# Designing a Minibinder Against a DUF5667 Domain-Containing Protein

The target is the DUF5667 domain-containing protein from a member of the Microgenomates group.

Target sequence: MSLGVSSALATENASPSPKTRIREKAEERLEKQQEKREEISDRKSVNLEKHCTAIQSGFTNIISRINSRIEKQKAEGRDATIASQHVASAQTALDSAVSLCKQSVAKFDSVPANSWATQKSIIQEARLLAKQAHDQFVAARKSVVAAIRALNTTRKDNKTNTTEGEK

Starting binder sequence: MEEDEEFKELKKEFLEFHENGSFKELIHLLEDILEELEKGDELSDEELDEKFDKLAEVESSFYEEFDEFYDELYEELEEIEKKKKS

The two are predicted to dock like this:
């Protein structure tokens, strides 16, 4: 009946059973703490991956609309070379940014259940990769802006060189 | 317990960050500019400069928030380590 209370008298010291039980509980707590850190890291990694794909999706839609506008300008006989060059640069920067963003997520997901120094170092590497990804997203945005400016300039300048030669 | 409440708060922050108004605002500003160009509207260089300056401001704010979130992550994980030692 009272079988489950054999350790209830662990008031302090000194019996072989209490020492063994204390060590086992310490080991269990350490194992659970390492498990907890791994769970936190995994859950943050999932949320960071959603961030990467949301940014990728947004820029992909923007680039698609710019390309559609470029094709319209070409069909109107306008020179869209500059805008096309900037869109290509934007796509290159976006691909690099998404790759670095996903590398950051994979690094964060790899945080092991071991020493804090190792865990901290891996998280620092993940943060560095995320900052590099952000730099490439900035480059993508700057290239998108440059493409839009080129499209706006070409639209204003209806007397472009491409149509003057038909006479 | 402790983990559950902290995890709920962090998850809420990540979901809000994922649907972050600042990043979503950046995309919407670009879409609005493209929509004006698609309609054939002419934008002066000054109008574009103003819109692009706002883009850069929104973008910078978003990355500052992201950086702060990493600082908070470090603090949270470091606190868990300190509790293990005490």
């Amino acid at each position: 009946m009272s079988l489950g209370v054999s350790s209830a008298l662990a008031t302090e010291n000194a019996s072989p059973s209490p020492k063994t039980r204390i060590r086992e509980k310490a080991e269990e707590r350490l194992e659970k703490q390492q498990e907890k850190r791994e769970e936190i890291s995994d859950r943050k990694s999932v949320n960071l991956e959603k961030h990467c794909t949301a940014i990728q999706s947004g820029f992909t839609n923007i680039i698609s609309r710019i390309n559609s506008r470029i094709e319209k300008q070409k069909a109107e006989g306008r020179d869209a070379t500059i805008a096309s060059q900037h869109v290509a640069s934007a796509q290159t920067a976006l691909d690099s940014a998404v790759s670095l963003c996903k590398q950051s997520v994979a690094k964060f997901d790899s945080v092991p259940a071991n020493s804090w120094a190792t865990q901290k170092s891996i998280i620092q590497e993940a943060r560095l990769l995320a900052k590099q990804a952000h730099d490439q997203f900035v480059a993508a945005r700057k290239s998108v802006v440059a493409a839009i400016r080129a499209l706006n300039t070409t639209r204003k300048d209806n007397k472009t060189n491409t149509t003057e030669g038909e006479k | 317990m402790e983990e559950d409440e902290e995890f709920k708060e962090l998850k809420k922050e990540f979901l809000e960050f994922h649907e972050n108004g600042s990043f979503k605002e950046l995309i919407h500003l670009l879409e609005d500019i493209l929509e004006e160009l698609e309609k054939g509207d002419e934008l002066s260089d000054e109008e574009l400069d103003e819109k692009f300056d706002k883009l850069a401001e929104v973008e910078s704010s978003f990355y500052e928030e992201f950086d702060e979130f990493y600082d908070e992550l470090y603090e949270e994980l470091e606190e868990i380590e300190k509790k293990k030692k005490s």

Every structure, contact and outcome described here was computed by a structure prediction model, and no binding has been measured in an assay.

## The Loop Between Helices 2 and 3

The first design took the starting sequence as its template and carried E3→Y/L43→I/D67→E, at the beginning of helix 1, in the loop between helices 2 and 3, and midway along helix 3. The calculation neither favored nor disfavored it, and the template was kept. E3 had lain against target K36, near the like charge of target E39, while Y3 found no lasting contact. The backbone of L43 had hydrogen-bonded to target N152 and K156; that of I43 kept only N152. E67 held the salt bridge to target R127 but lost a backbone hydrogen bond to it. The small effect may reflect the negative charge that D67→E preserves.

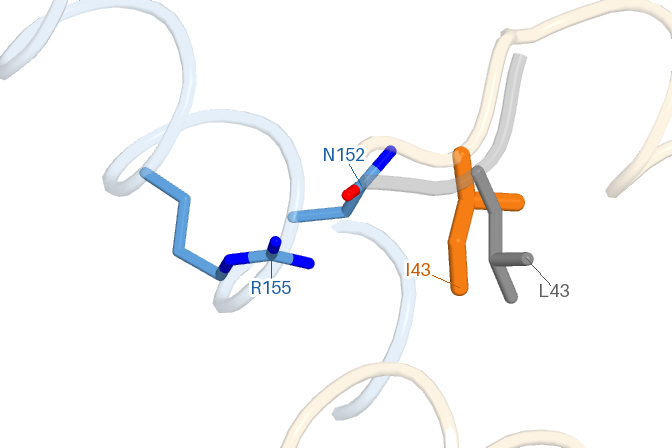
L43→I, with the old binder laid onto the new pose: old side chain gray, new one orange, target residues N152 and R155 blue. Only one of the repeated predictions is pictured each time, with dashes for its possible hydrogen bonds; a bond that most other predictions lack is treated as absent in the text.

## The Nonpolar Faces of Helices 2 and 3

The next design combined L26→S/L30→A on helix 2 with F52→A/A56→L on helix 3. It was strongly disfavored by the calculation, so the template did not change. L30 had packed against target I62 and V144, and F52 against target V145, I148 and R149; L26 and A56 had made only light contact, with target F59 and R141. The model could not place the new binder reliably, so its contacts cannot be read. Alanine at 30 and 52 probably left too little nonpolar surface for this patch, though the four substitutions cannot be separated.

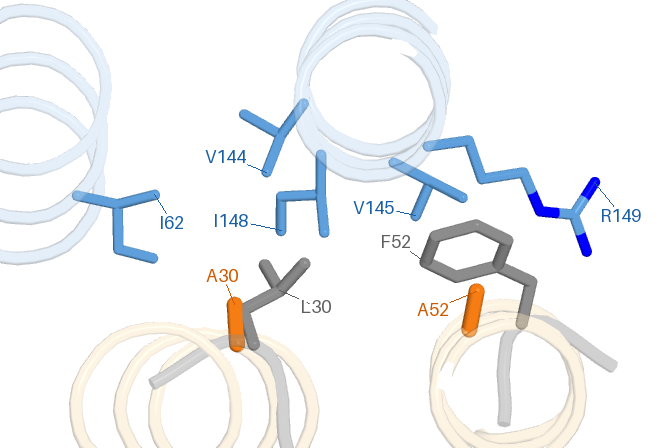
L30→A and F52→A, shown with target residues I62, V144, V145, I148 and R149.

F52→I/E59→T/F66→T, all on helix 3, came next. The calculation strongly disfavored this design too, and the template stood. E59 had rested against target V138 and R141 and formed a salt bridge with R141; F66 had covered target L48, A130 and H134. Once again the predicted placement was too uncertain to show what replaced these contacts. One plausible cause is the pair of threonines, since one has no charge to offer R141 and the other is smaller and more polar than phenylalanine.

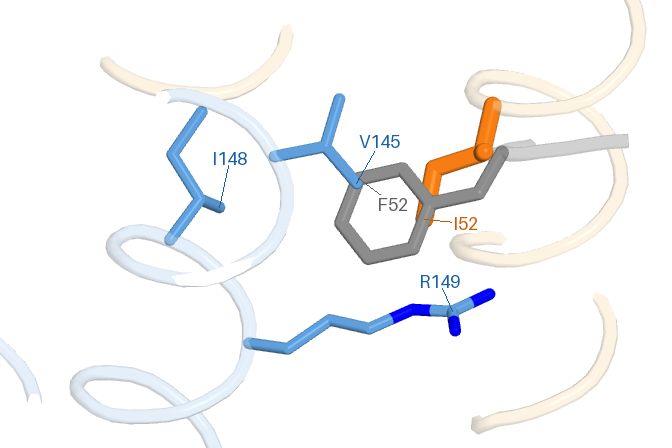
F52→I, shown with target residues V145, I148 and R149.

## Helix 1 and the Surfaces Beside It

One design joined E3→D/F17→Q on helix 1 to L43→Y in the loop and E81→I near the end of helix 3. It was disfavored by the calculation and set aside. F17 had packed against target H51, whereas Q17 only brushed target K44 and S45. E81 had paired with target R37 and lain against target W116; I81 kept W116 alone. D3 made no lasting contact, and the backbone of Y43 kept its bond to target N152 but not the one to K156. The loss of a nonpolar ring at position 17 may have contributed.

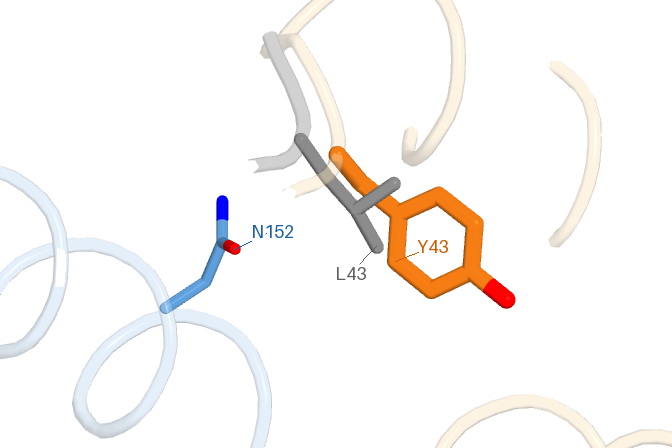
L43→Y, shown with target residue N152.

F23→P/L30→K on helix 2 were then tried with E42→D in the loop. This design was strongly disfavored by the calculation, leaving the template in place. In the template, F23 packed against target I55, L30 against target I62 and V144, and E42 against target K156. No trustworthy arrangement was predicted for the replacements. Either the helix-breaking tendency of proline or the charge that lysine brings to a nonpolar patch could account for this.

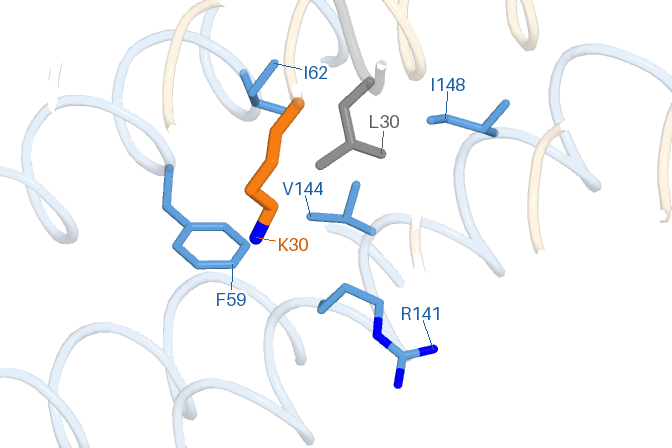
L30→K, laid onto the earlier design's pose, with target residues F59, I62, R141, V144 and I148.

The following design carried F14→N/H18→F on helix 1, E31→D on helix 2 and L77→I on helix 3. The calculation disfavored it, and the template remained. F14 had touched target N47, E31 target I62, and L77 target W116. The side chain of H18 had hydrogen-bonded to the backbone of target K50 and H51 while resting against both. The new pose was not predicted with confidence. Phenylalanine cannot supply the hydrogen bonds of H18, which may be part of the cost.

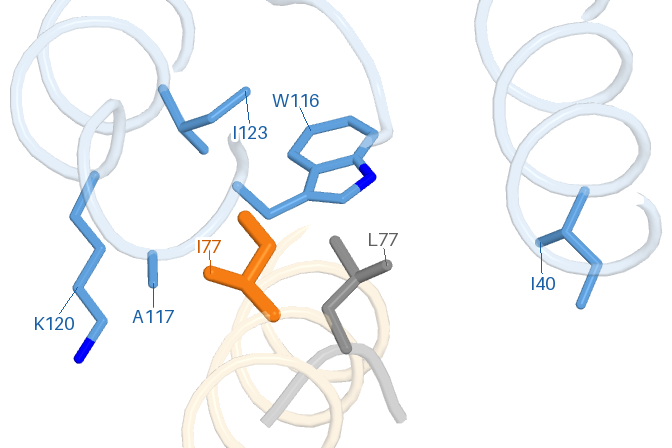
L77→I, shown with target residues I40, W116, A117, K120 and I123.

## The R65 Edge and the F108 Pocket

E31→N/E35→D on helix 2 were combined with L73→F on helix 3. This design was favored by the calculation and became the new template. N31 kept its contact with target I62 and gained hydrogen bonds to target R65 through both backbone and side chain. D35 formed a salt bridge with R65, which E35 had only grazed. L73 had packed against target K44 and F108; F73 packed against F108 and I123. The binder also shifted, bringing F7 against target A113, and F23 and I27 against target F59. Better-matched partners for the positive charge of R65 may have helped, but the credit is shared.

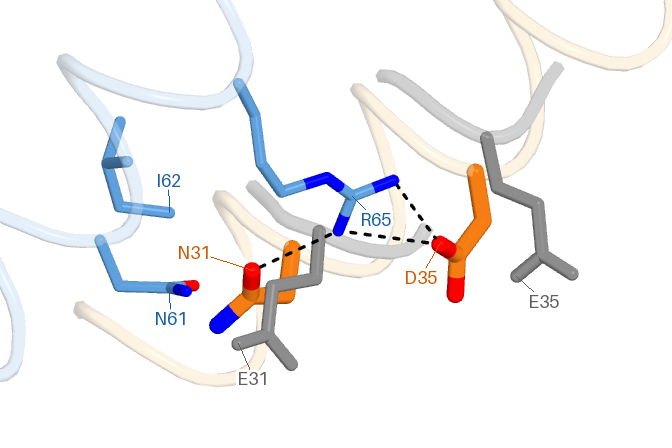
E31→N and E35→D, shown with target residues N61, I62 and R65.

The next design placed K11→R/L15→K on helix 1 and F52→I/Y70→F on helix 3. It was favored by the calculation and replaced the template. K11 and L15 had both packed against target F108, with K11 also bonded to the backbone of target D109 and L15 touching target L48; R11 and K15 held nothing consistently. I52 kept target V145 and R149 but lost I148. Y70 had met target I123 and R127, while F70 met F108, A126, R127 and A130. The pose shifted: E13 gained salt bridges to target R43 and K44 and a hydrogen bond to N47, and F7 lost target V111, A113 and Q119. Removing the tyrosine's polar hydroxyl probably suits this largely nonpolar pocket.

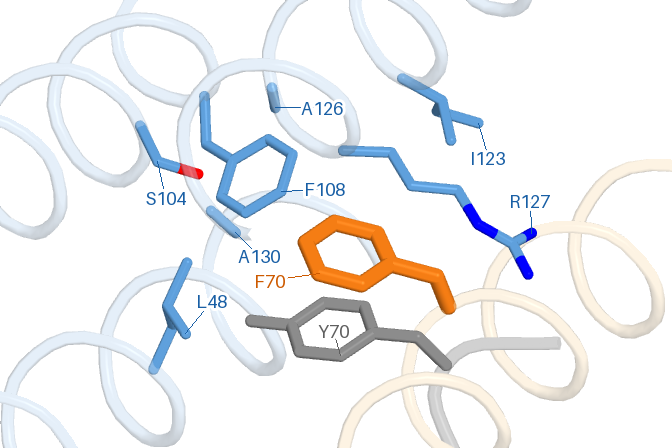
Y70→F, with the old binder laid onto the new pose and target residues L48, S104, F108, I123, A126, R127 and A130.

E38→R on helix 2 was tested with L77→T/I80→H on helix 3. The calculation strongly disfavored the design, and the template was retained. E38 had formed a salt bridge with target R65; R38 sat near that same positive charge. L77 had packed against target R37, I40, W116 and I123, of which T77 kept only W116. I80 had covered target Q33, K36 and R37, but H80 touched W116 instead. The pose moved, and E13 lost its contacts with target R43, K44 and N47. Repulsion between R38 and R65 is one likely contributor.

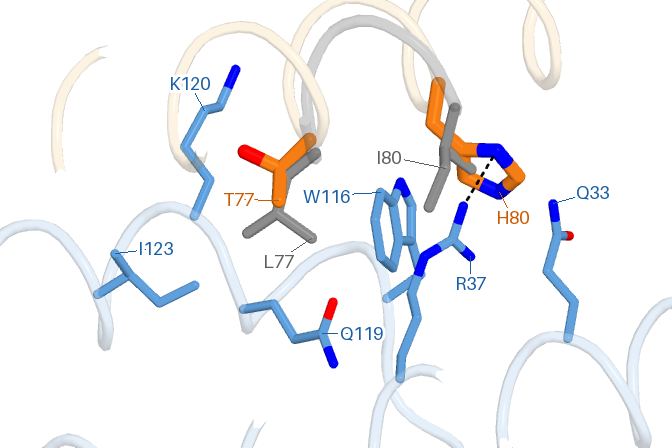
L77→T and I80→H, with the old binder laid onto the new pose and target residues Q33, R37, W116, Q119, K120 and I123.

## The Aromatic Row of Helix 3

Three substitutions on helix 3, F66→K/F70→Y/E76→Q, made up the next design. It was disfavored by the calculation and not carried forward. F66 had packed against target L48, H51, A130 and H134; K66 merely grazed H51. Y70 kept target R127 and A130 but lost F108 and A126. E76 had touched target I40 and paired with R43 and K44, while Q76 held no lasting contact. Lysine's charge is a poor match for the surface that F66 covered, which may explain part of the loss.

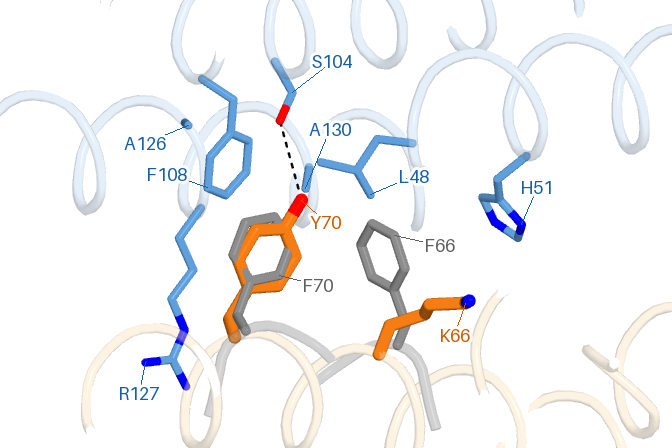
F66→K and F70→Y, shown with target residues L48, H51, S104, F108, A126, R127 and A130.

N31→S on helix 2 then joined F62→M/Y74→E/E76→Q on helix 3. The calculation favored this design, which became the template. S31 kept the hydrogen bond to target R65. F62 had packed against target H51, I55 and H134; M62 touched the last two lightly. Y74 had lain against target W116 and K120, and E74 only skimmed W116, I123 and R127. Q76 kept target I40 but gave up the salt bridges to R43 and K44. Nearby, F14 regained target N47 and I27 regained F59, while F23 exchanged F59 for H51. These contacts do not explain the gain.

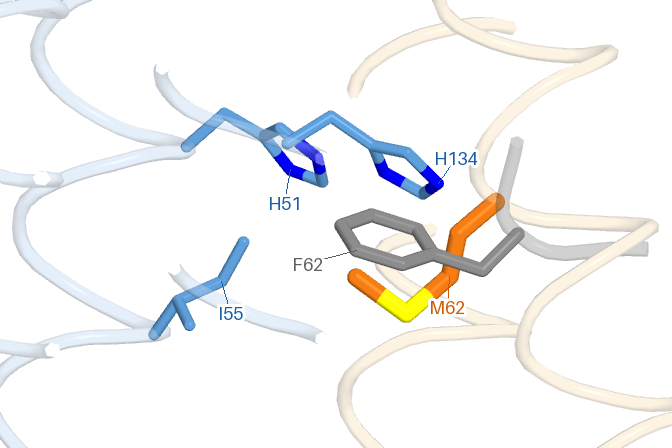
F62→M, shown with target residues H51, I55 and H134.

L30→F on helix 2 was paired with I52→V/F73→N on helix 3. The design was strongly disfavored by the calculation, and the template held. F30 kept target I62, R141 and V144 and added F59 and I148; V52 kept V145. F73 had filled a pocket of target I40, S41, K44, F108, V111 and I123, of which N73 retained only K44 and F108. The smaller, polar asparagine is a reasonable suspect, although the larger ring at position 30 may also have disturbed its surroundings.

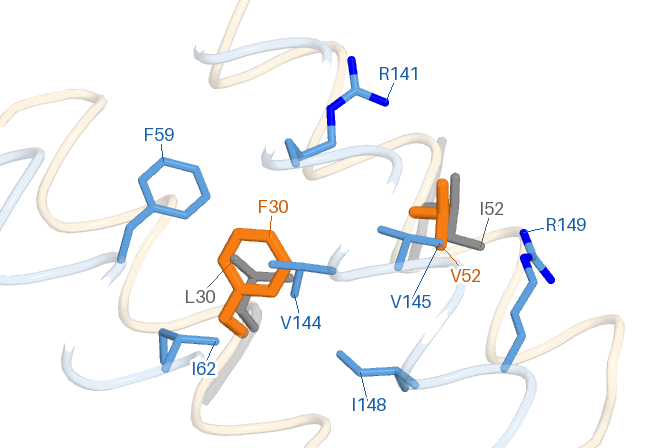
L30→F and I52→V, shown with target residues F59, I62, R141, V144, V145, I148 and R149.

The next design carried E3→Y on helix 1, L43→I in the loop and F70→W on helix 3. It was disfavored by the calculation, so the template was unchanged. Position 3 made no lasting contact before or after, and the backbone of I43 kept its bond to target N152. W70 kept all of F70's neighbors: target F108, A126, R127 and A130. Elsewhere, F17 lost target N47, F23 lost H51, and D67 lost its backbone hydrogen bond to R127. Since E3→Y/L43→I had also been present in the neutral first design, the extra bulk of tryptophan is the likelier cause.

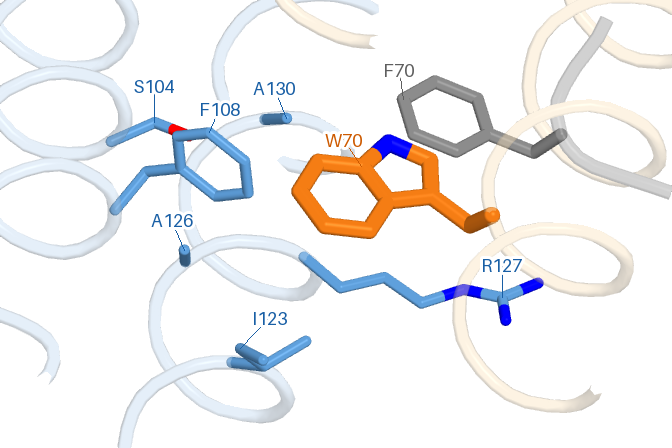
F70→W, shown with target residues S104, F108, I123, A126, R127 and A130.

## The Loop and the Two Ends of the Binder

E6→D/F17→Y on helix 1 were combined with E42→I in the loop and E81→A on helix 3. This design was strongly disfavored by the calculation and dropped. E6 had paired with target K36, and F17 had packed against target N47 and H51; D6 and Y17 held neither. E42 had formed a salt bridge with target K159, while I42 lay against R155, K156 and K159. A81 still touched target W116. Isoleucine brings no charge to that cluster of positive residues, one possible reason among several.

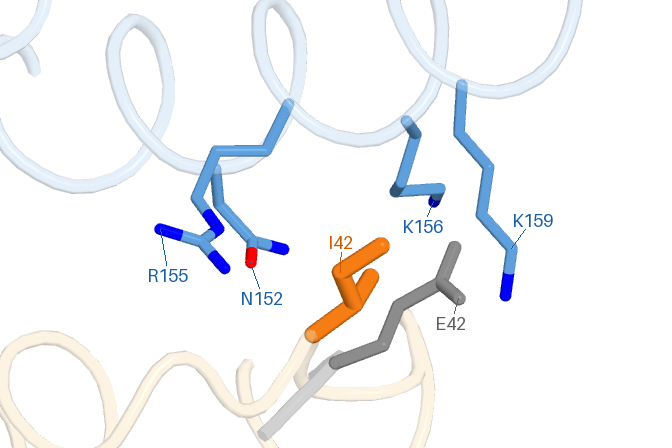
E42→I, shown with target residues N152, R155, K156 and K159.

S31→A/I33→Q on helix 2 were then tried with L77→M on helix 3. The calculation strongly disfavored the design, and the template stayed. S31 had hydrogen-bonded to target R65, but A31 only skimmed R65 and I62. I33 had packed against target I148, which Q33 scarcely met. M77 kept target R37, I40 and W116. E81 even gained a salt bridge to R37. The polar glutamine facing nonpolar I148 may be partly responsible.

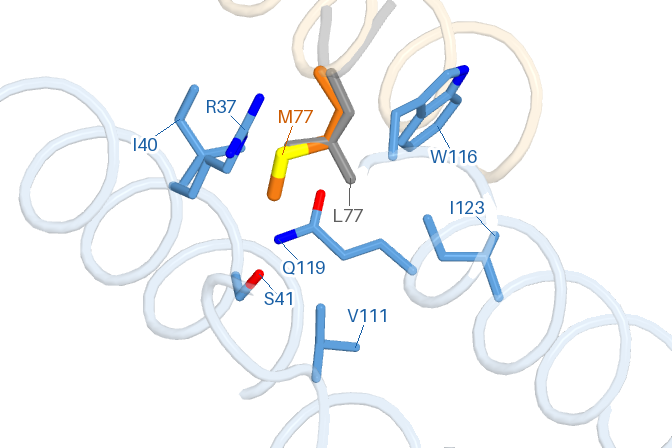
L77→M, shown with target residues R37, I40, S41, V111, W116, Q119 and I123.

H28→K on helix 2, L43→V in the loop and Y63→L on helix 3 formed the next design. It was favored by the calculation and taken as the template. Position 28 held no lasting contact with either residue, the backbone of V43 kept its bond to target N152, and L63 stayed against target H134. Around them, D45 switched its salt bridge from target K156 to R149, E59 gained a backbone hydrogen bond to H134, and I80 reached I40. The substituted positions kept their contacts, so those do not account for the improvement.

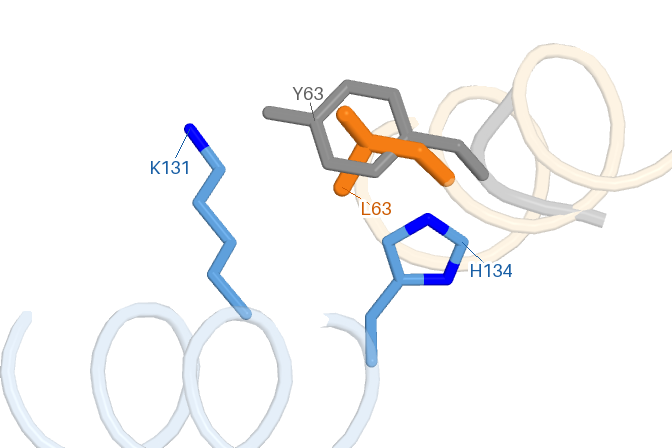
Y63→L, shown with target residues K131 and H134.

## The Charged and Nonpolar Stripes of Helix 3

E6→F on helix 1 accompanied D45→S/L48→M/E59→R on helix 3. The design was strongly disfavored by the calculation, and the template was kept. F6 gained target W116 and I123. S45 gave up the salt bridge to target R149 for hydrogen bonds to N152 and contact with K156, and M48 moved from R149 to N152. E59 had paired with target R141, touched V138 and bonded to H134; R59 only grazed R141. Losing negative charge opposite two arginines probably outweighed the new contacts.

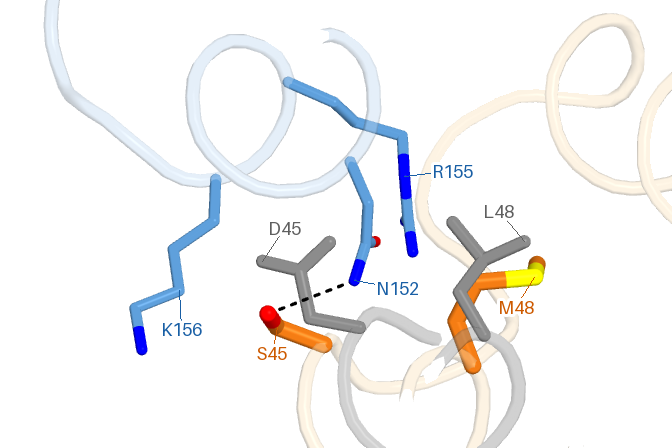
D45→S and L48→M, with the old binder laid onto the new pose and target residues N152, R155 and K156.

The last design joined L26→K on helix 2 to F66→S/D67→S/I80→L on helix 3. It was disfavored by the calculation, and the template survived. K26 kept target F59 and added R141. F66 had packed against target L48, H51, A130 and H134, but S66 only brushed A130. S67 kept the backbone hydrogen bond to target R127 and lost the salt bridges to R127 and K131. I80 had covered target Q33, K36, R37 and I40; L80 held nothing steadily. Serine's small, polar side chain is a poor substitute for phenylalanine at position 66, a likely part of the cost.

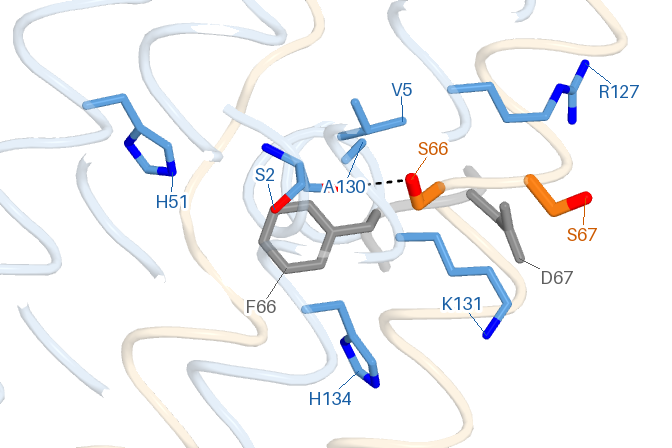
F66→S and D67→S, shown with target residues S2, V5, H51, R127, A130, K131 and H134.

The best design is therefore the one that introduced H28→K/L43→V/Y63→L on top of the earlier favored substitutions. The calculation strongly favors it over the starting sequence.

Final binder sequence: MEEDEEFKELRKEFKEFHENGSFKELIKLLSDILDELEKGDEVSDEELDEKIDKLAEVESSMLEEFDEFFDEFEEQLEEIEKKKKS

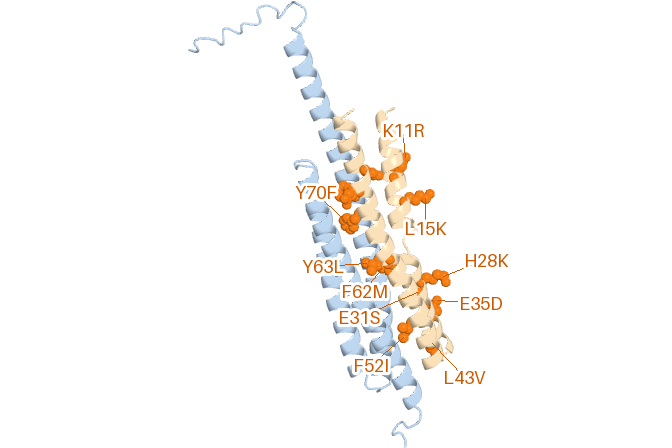
The whole final complex, with the target pale blue, the binder pale orange and the side chains that differ from the start shown as orange spheres.

## What This Target Wants From a Binder

The predictions favor a nonpolar stripe along helix 3. Phenylalanine is the best-supported choice at position 70, where tyrosine and tryptophan both appeared in disfavored designs, and at 73, in the pocket lined by target I40, F108 and I123. Position 66 also calls for phenylalanine: threonine, lysine and serine all accompanied losses. Leucine at 77 and isoleucine at 80 suit the surface around target R37 and I40, and no replacement tried at either was favored.

On helix 2, leucine at 30 is the safest choice against target I62 and V144, since alanine, lysine and phenylalanine all came with large losses. Isoleucine at 33 suits target I148. Position 52 on helix 3 is more forgiving: isoleucine appeared in both a strongly disfavored design and a favored one, so its company matters. On helix 1, phenylalanine at 17 is favored over glutamine or tyrosine.

Between these nonpolar areas, the target presents positive charge. The predictions favor acidic residues at 35 and 38 facing target R65, at 45 and 49 facing R149, at 59 facing R141, and at 67 facing R127. A small polar residue at 31 can add a hydrogen bond to R65. Arginine at 38 or 59 is best avoided. Not every charge is essential, however: glutamine at 76 occurred in one disfavored design and one favored design.

The loop at position 43 tolerates valine, with its backbone still bonded to target N152. Most substitutions were tested in groups, so these preferences are inferences about positions, not separate measurements of each one.